# Designing a minibinder against NrdH-redoxin

The target was NrdH-redoxin from Acidimicrobiia.

Target sequence: MTQGADDQGWVDQDSATVAVDVYWRPGCPFCSVLFRSLRRAGLPMREVNIWEDPDAAAFVRAHARGNETVPTVDVAGTVLVNPPAKAVLAYAADAGIALGEPEG

Starting binder sequence: SLRRMLMRAAETFAATYREFGMDQEADQMEQQLRDYAGSDEFEEVMGDLVVAHARFFVERNPEFRRSFRRLLGDDAFREFMRFVDNYPPF

This is the structural model for those sequences.
Amino acid sequence: MTQGADDQGWVDQDSATVAVDVYWRPGCPFCSVLFRSLRRAGLPMREVNIWEDPDAAAFVRAHARGNETVPTVDVAGTVLVNPPAKAVLAYAADAGIALGEPEG
Amino acid sequence: SLRRMLMRAAETFAATYREFGMDQEADQMEQQLRDYAGSDEFEEVMGDLVVAHARFFVERNPEFRRSFRRLLGDDAFREFMRFVDNYPPF
Repeated sequence: MTQGADDQGWVDQDSATVAVDVYWRPGCPFCSVLFRSLRRAGLPMREVNIWEDPDAAAFVRAHARGNETVPTVDVAGTVLVNPPAKAVLAYAADAGIALGEPEG
Repeated sequence: SLRRMLMRAAETFAATYREFGMDQEADQMEQQLRDYAGSDEFEEVMGDLVVAHARFFVERNPEFRRSFRRLLGDDAFREFMRFVDNYPPF
């Protein structure tokens, strides 16, 4: 793999592919509803189960005043605690995250 | 009205969470209610939210159900659970 294509690097790091991480846990109806809303909107996202990832749990505590409040969403470095889907989508749009095919 | 029923259900979930010492869940429910107040999406999102909570807690936990029913009231509880029973699966 050629890593010296230019000063921007190859992996689209200069165009910064913006990812959305949704932190959740089992038994969380707030999480289920947010997933349903974001999936219907076609938002690409990574689902991070904090019960299976101690570093993810620590990340949430760092942004939720020491609590493991879920859902917590990281949109291109902006962390939203217990947000409505429209806030997540607004931040994703501002970050240039393209929507996929809506599910329903 | 559907909006009034959803508001009362969400508020009752928050009150029920507080009786069980689940203050964080109560705060989250109240925040969601505030965030969607006045939005065009209120009925869709709050409907999803109260139904998800009913299916997870009210239908599965008799003590939670008893407190929720008491706080909501028998007639409103019957109306709400009819709404839940007819709501599409997730």

All structures and outcomes described here were predicted by computation, and none was measured.

## The glutamines facing target Asn82

The first candidate carried Gln31Tyr in the binder's second helix. Gln31 lay against target Asn82 and hydrogen-bonded to both its side chain and its backbone. The modelled interaction became much weaker. Tyr31 rested on target Pro84 instead, and binder Gln28 and Gln32 lost some contacts. New contacts with target Lys86 apparently could not make up for the missing hydrogen bonds, and the starting design remained the parent.

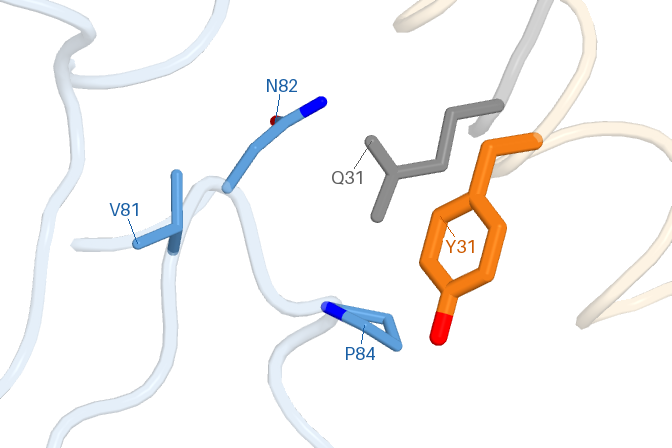
Gln31Tyr near target Val81, Asn82 and Pro84, with the old side chain in gray, the new one in orange and target residues in blue. These views use one predicted model apiece and draw its polar contacts as dashes; the text goes by what most predictions agree on, which may be fewer bonds.

Gln28Glu altered the same helix a turn earlier. Gln28 touched target Phe30, Thr69 and Asn82, and formed hydrogen bonds with Asn82 and the backbone of Val70. This change greatly weakened the modelled interaction, and no reliable binding arrangement emerged. Glutamate has nearly the shape of glutamine but cannot donate a hydrogen bond, and its charge was probably costly in so enclosed a site.

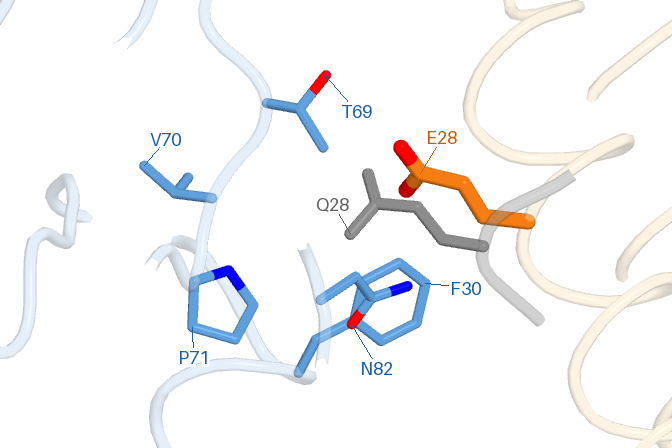
Gln28Glu among target Phe30, Thr69, Val70 and Asn82.

Gln28Phe replaced the same glutamine, with its bonds to target Val70 and Asn82, by an aromatic residue. The modelled interaction was far weaker than the parent's. The binder could not be placed with confidence, perhaps because a rigid ring fitted poorly where a slender, flexible chain had been.

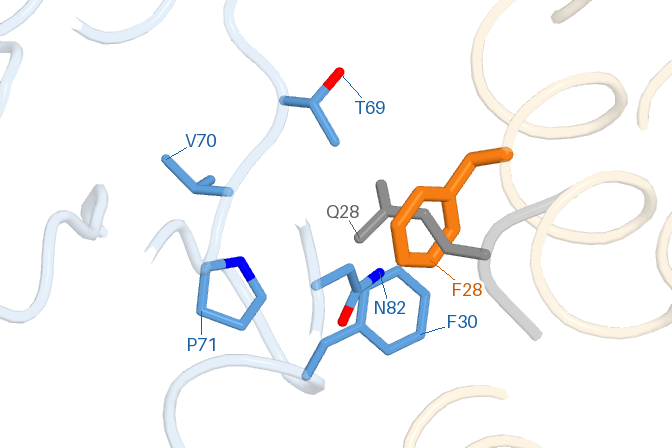
Gln28Phe among target Phe30, Thr69, Val70 and Asn82.

Gln31Arg exchanged the amide bonded to target Asn82 for a longer, positive side chain. A large weakening of the modelled interaction followed. Arg31 still touched Asn82 but hydrogen-bonded to the backbone of target Val81, while binder Gln28 and Gln32 also lost bonds to Asn82. Both replacements at position 31 suggested that glutamine had the right reach to support this network.

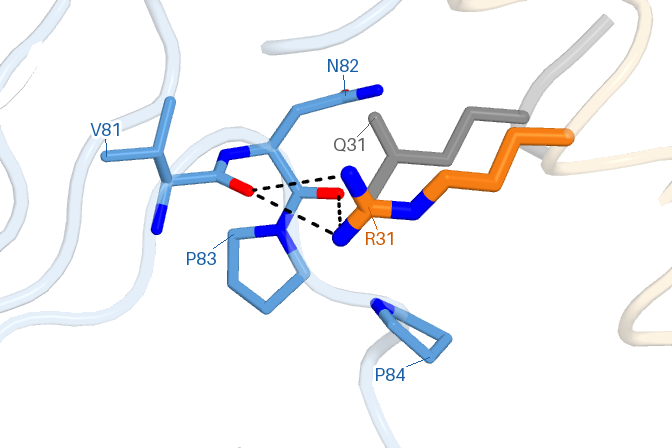
Gln31Arg beside target Val81, Asn82, Pro83 and Pro84.

## Around target Phe30 and Val33

Leu49Val shortened a residue in the binder's third helix that lay against target Phe30 and Val33. The modelled interaction got weaker. Val49 reached only Val33, and binder Gln28 and Gln32 lost hydrogen bonds to target Asn82, so the effect seemed to spread to the neighboring helix.

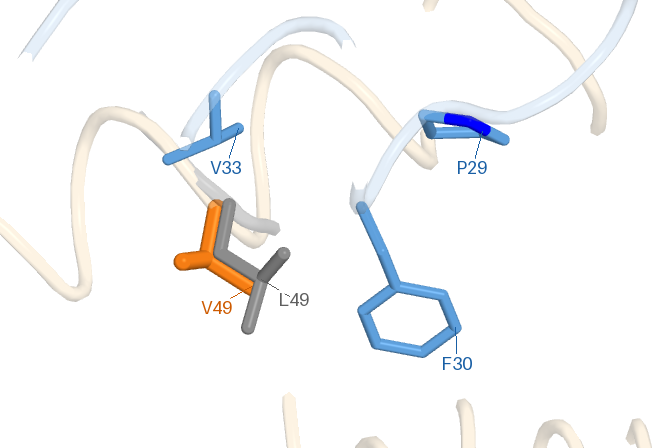
Leu49Val facing target Pro29, Phe30 and Val33.

The next candidate combined Glu25Ile/Gln32Asn/Asp48Glu. In the parent, Glu25 formed a salt bridge with target Arg25, Gln32 bonded to the backbone of target Asn82, and both touched target Phe30. Asp48 met target Val33 and paired with target Arg36. Together the changes made the modelled interaction much weaker and left the complex uncertain. Removing a charge and altering the reach of polar side chains could each have contributed, but their effects could not be separated.

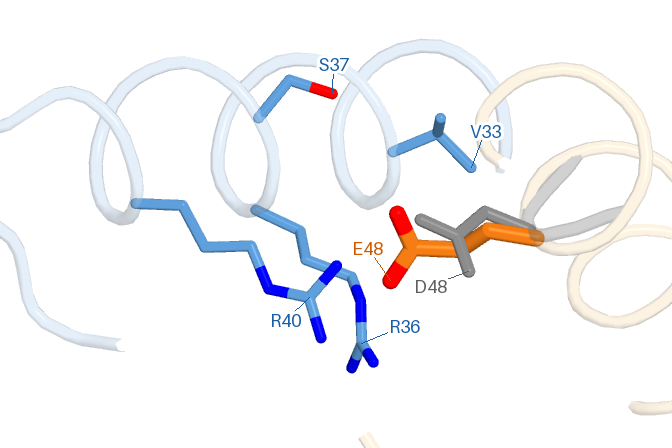
Asp48Glu, superimposed on the parent's pose, near target Val33, Arg36 and Arg40.

Leu49Tyr put a large ring where leucine had contacted target Phe30 and Val33. The modelled interaction weakened sharply. No dependable pose was found, possibly because tyrosine was too bulky for the space.

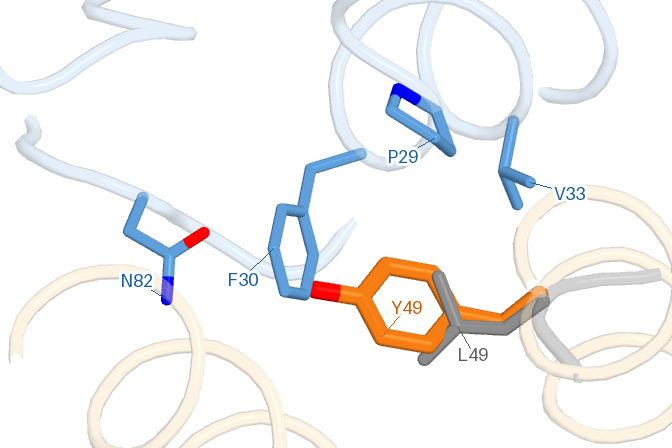
Leu49Tyr, overlaid on the parent's pose, with target Pro29, Phe30, Val33 and Asn82.

Leu49Ser offered the same hydrophobic patch, target Phe30 and Val33, a small polar side chain. The modelled interaction got stronger, and this candidate became the parent. Ser49 touched only Val33, binder Glu44 settled against target Arg40, and binder Gln28 and Gln32 lost some contacts. A small shift of the binder may have helped, but valine had caused similar losses with the opposite outcome, so the contacts did not fully explain the gain.

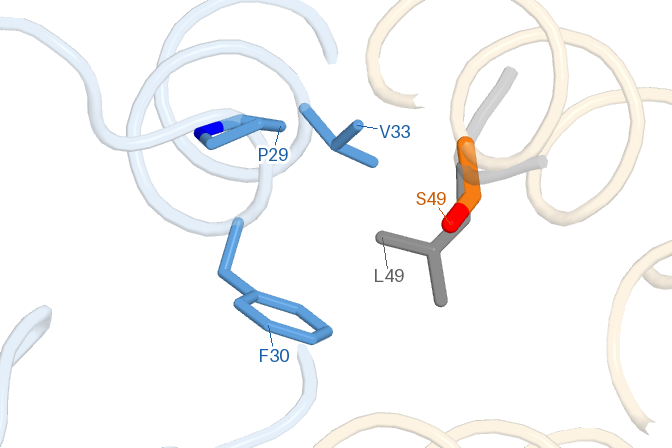
Leu49Ser facing target Pro29, Phe30 and Val33.

## Across the face from target Pro29 to Pro84

Gln24Tyr/Glu44Asp/His53Phe was built on the Ser49 parent. Gln24 only grazed target Asn67, Glu68 and Thr69, Glu44 formed a salt bridge with target Arg40, and His53 lay on target Pro29 and Phe30. The modelled interaction came out far weaker, with no trustworthy placement of the binder. The shorter aspartate may have fallen short of Arg40, or phenylalanine may have suited the histidine's site poorly, but no change was tested alone.

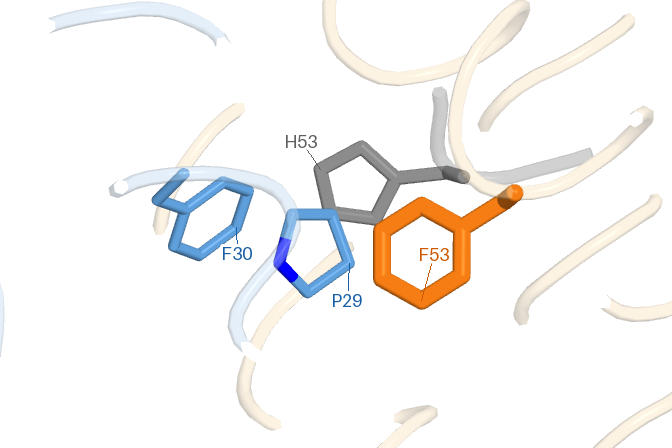
His53Phe against target Pro29 and Phe30.

Asp35Tyr enlarged a second-helix residue that rested on target Pro84. The result was a much weaker modelled interaction. Tyr35 still met Pro84, but binder Gln31 lost its hydrogen bond to the backbone of target Asn82. In this parent, the ring seemed to disturb the nearby network without gaining a new partner.

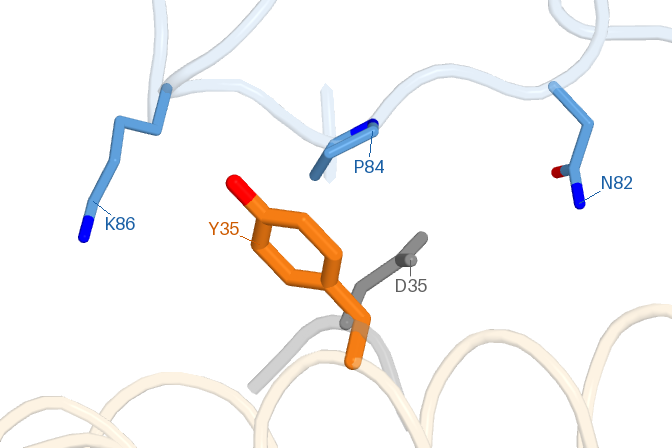
Asp35Tyr near target Asn82, Pro84 and Lys86.

Gln32Leu replaced a glutamine that, in this parent, made only glancing contact with target Phe30 and Val33. The modelled interaction weakened greatly, and the binder's position became uncertain. Such light contacts did not account for the loss, although the amide's bond to target Asn82 in the starting design suggested a polar role that leucine could not fill.

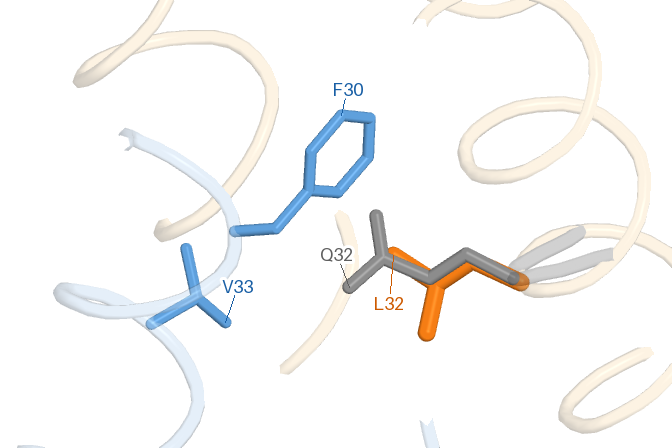
Gln32Leu, placed on the parent's pose, beside target Phe30 and Val33.

Ala52Lys introduced a long, charged side chain where a third-helix methyl group had sat against target Pro29. It left the modelled interaction far weaker, without a reliable pose. Lysine probably crowded the site, and its charge may have been unwelcome near target Arg36.

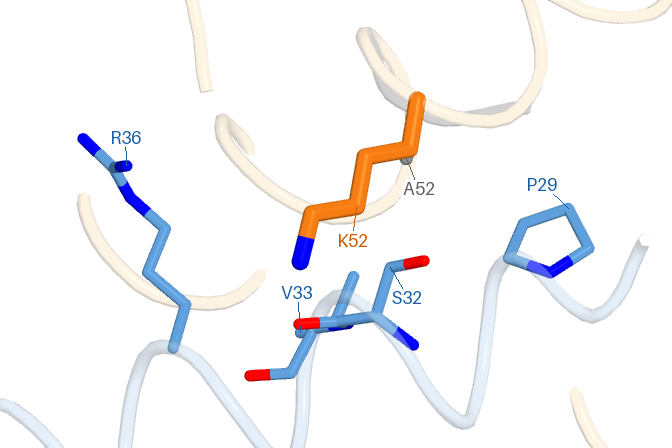
Ala52Lys, superimposed on the parent's pose, near target Pro29, Ser32, Val33 and Arg36.

Asp35Asn kept the size of the residue lying on target Pro84 but removed its charge. The modelled interaction became weaker. Asn35 retained that contact, yet binder Gln31 again lost its bond to the backbone of target Asn82. That shared loss may explain why both replacements of Asp35 fared poorly in the Ser49 parent.

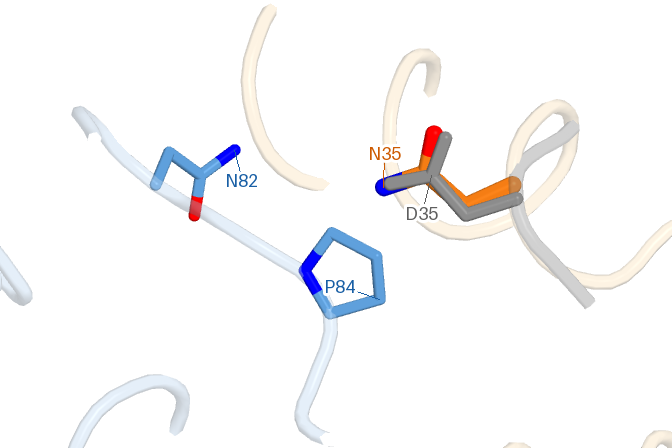
Asp35Asn beside target Asn82 and Pro84.

## The edges at target Arg36 and Lys86

Pro89Tyr lay in the binder's C-terminal loop, where proline had scarcely reached target Arg36. The modelled interaction grew stronger, and the change was carried forward. Tyr89 lay against Arg36 and hydrogen-bonded to it, while binder Phe90 gained contacts with target Ser32 and Val33. Tyrosine can offer arginine both a flat surface and a hydroxyl, and removing proline may also have freed the tail to settle.

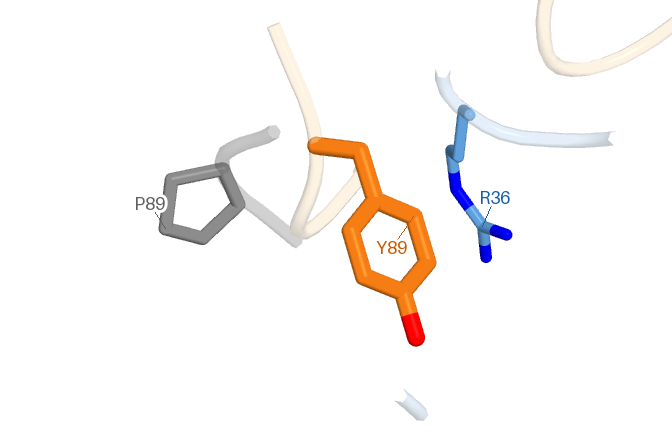
Pro89Tyr next to target Arg36.

Asp35Tyr/Ser39Asp/Ser49Leu followed. In the Tyr89 parent, Asp35 touched target Pro84 and bonded through its own backbone to target Lys86. Loop residue Ser39 had no steady partner, and Ser49 merely brushed target Val33. The combination strengthened the modelled interaction and became the new parent.

Tyr35 covered target Pro83 and Pro84 while keeping the backbone bond, and Asp39 formed a salt bridge with target Lys86. Leu49 again met target Phe30 and Val33, and binder Gln28 and Gln32 recovered earlier contacts. Asp35Tyr alone had been harmful in an earlier parent, so its effect probably depended on its surroundings. Asp39 may have supplied the negative charge removed from position 35, but no single change could be credited.

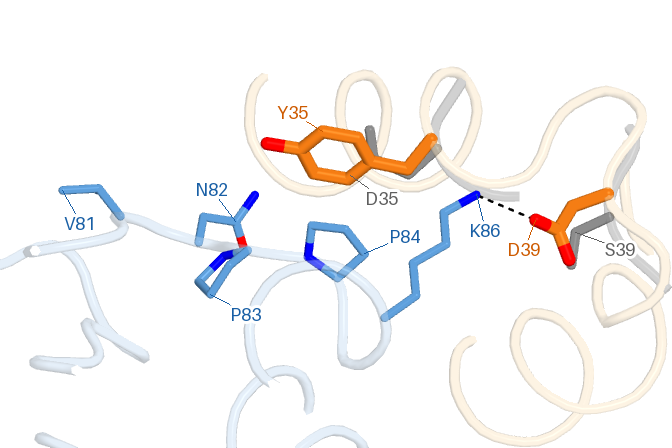
Asp35Tyr/Ser39Asp along target Asn82, Pro83, Pro84 and Lys86.

## The center around target Pro29 and Phe30

Gln28Met/Tyr36His/Tyr89Phe changed the center and both edges. Gln28 hydrogen-bonded to target Val70 and Asn82, Tyr36 touched target Pro84 and Lys86 and bonded to the backbone of Ala85, and Tyr89 bonded to target Arg36. The modelled interaction was about unchanged, and the parent was kept.

Met28 lost the side-chain hydrogen bonds but still fitted against target Phe30, Thr69 and Asn82, and kept its backbone bond to Asn82. His36 made only faint contact, Phe89 stayed on target Arg36 without a hydrogen bond, and binder Ala52 left target Pro29. The contacts did not explain why these losses cost so little. Methionine is neutral and flexible, which may have let it fit where glutamate and phenylalanine had not, though it was never tested alone.

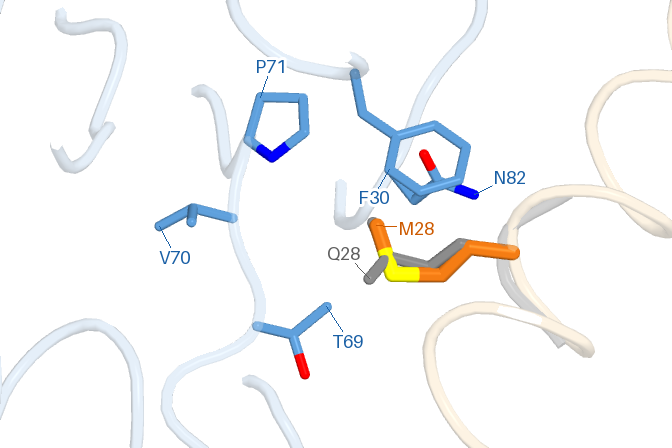
Gln28Met among target Phe30, Thr69, Val70 and Asn82.

Ala52Gly removed the methyl group that touched target Pro29. The modelled interaction was weaker than the parent's. Gly52 hardly reached the proline, and binder Tyr35 lost its backbone bond to target Lys86. Glycine also tends to loosen helices. Taken with the lysine result, this suggested a site suited to a small side chain.

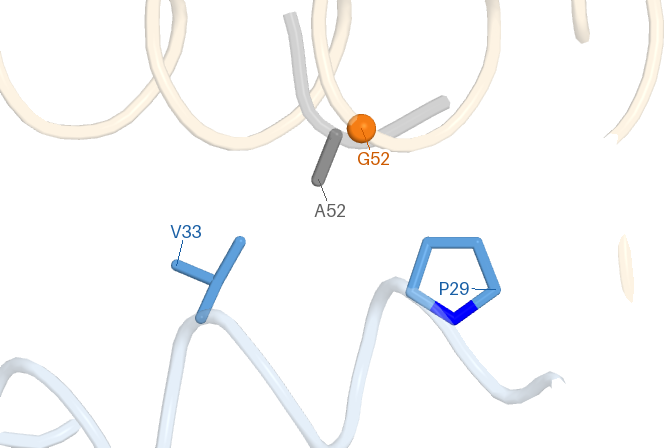
Ala52Gly near target Pro29 and Val33.

## The whole interface

The best design came from the Asp35Tyr/Ser39Asp/Ser49Leu candidate. With Leu49 restored, it differed from the start by Asp35Tyr/Ser39Asp/Pro89Tyr. Its modelled interaction was much stronger than that of the starting design, and its interface was predicted with confidence.

Final binder sequence: SLRRMLMRAAETFAATYREFGMDQEADQMEQQLRYYAGDDEFEEVMGDLVVAHARFFVERNPEFRRSFRRLLGDDAFREFMRFVDNYPYF

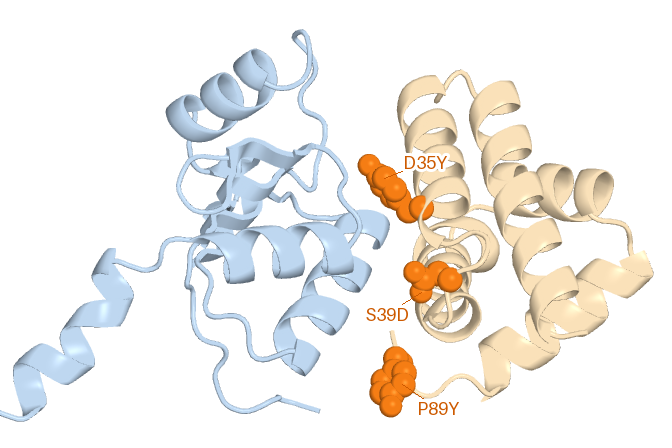
The final complex, with the target in pale blue, the binder in pale orange and side chains that differ from the start as orange spheres.

The predictions favored neutral hydrogen-bonding side chains around target Asn82, supplied by binder Gln28, Gln31 and Gln32, although methionine was tolerated at position 28 in one combination. Target Pro29, Phe30 and Val33 were covered by a largely nonpolar surface of binder Met29, Leu49, Ala52, His53, Phe56 and Phe57. Alanine suited position 52, while position 49 accepted leucine or serine.

At the edges, the favored design paired binder Asp39, Glu44 and Asp48 with target Lys86, Arg40 and Arg36, respectively. It also laid aromatic rings on the target, with binder Tyr35 and Tyr36 around target Pro84, and binder Tyr89 and Phe90 on target Arg36.

The predictions argued against glutamate or phenylalanine at binder position 28, tyrosine or arginine at 31, leucine at 32, valine or tyrosine at 49, and lysine or glycine at 52. They favored replacing Asp35 only in the combination that also placed an acid at 39 and leucine at 49.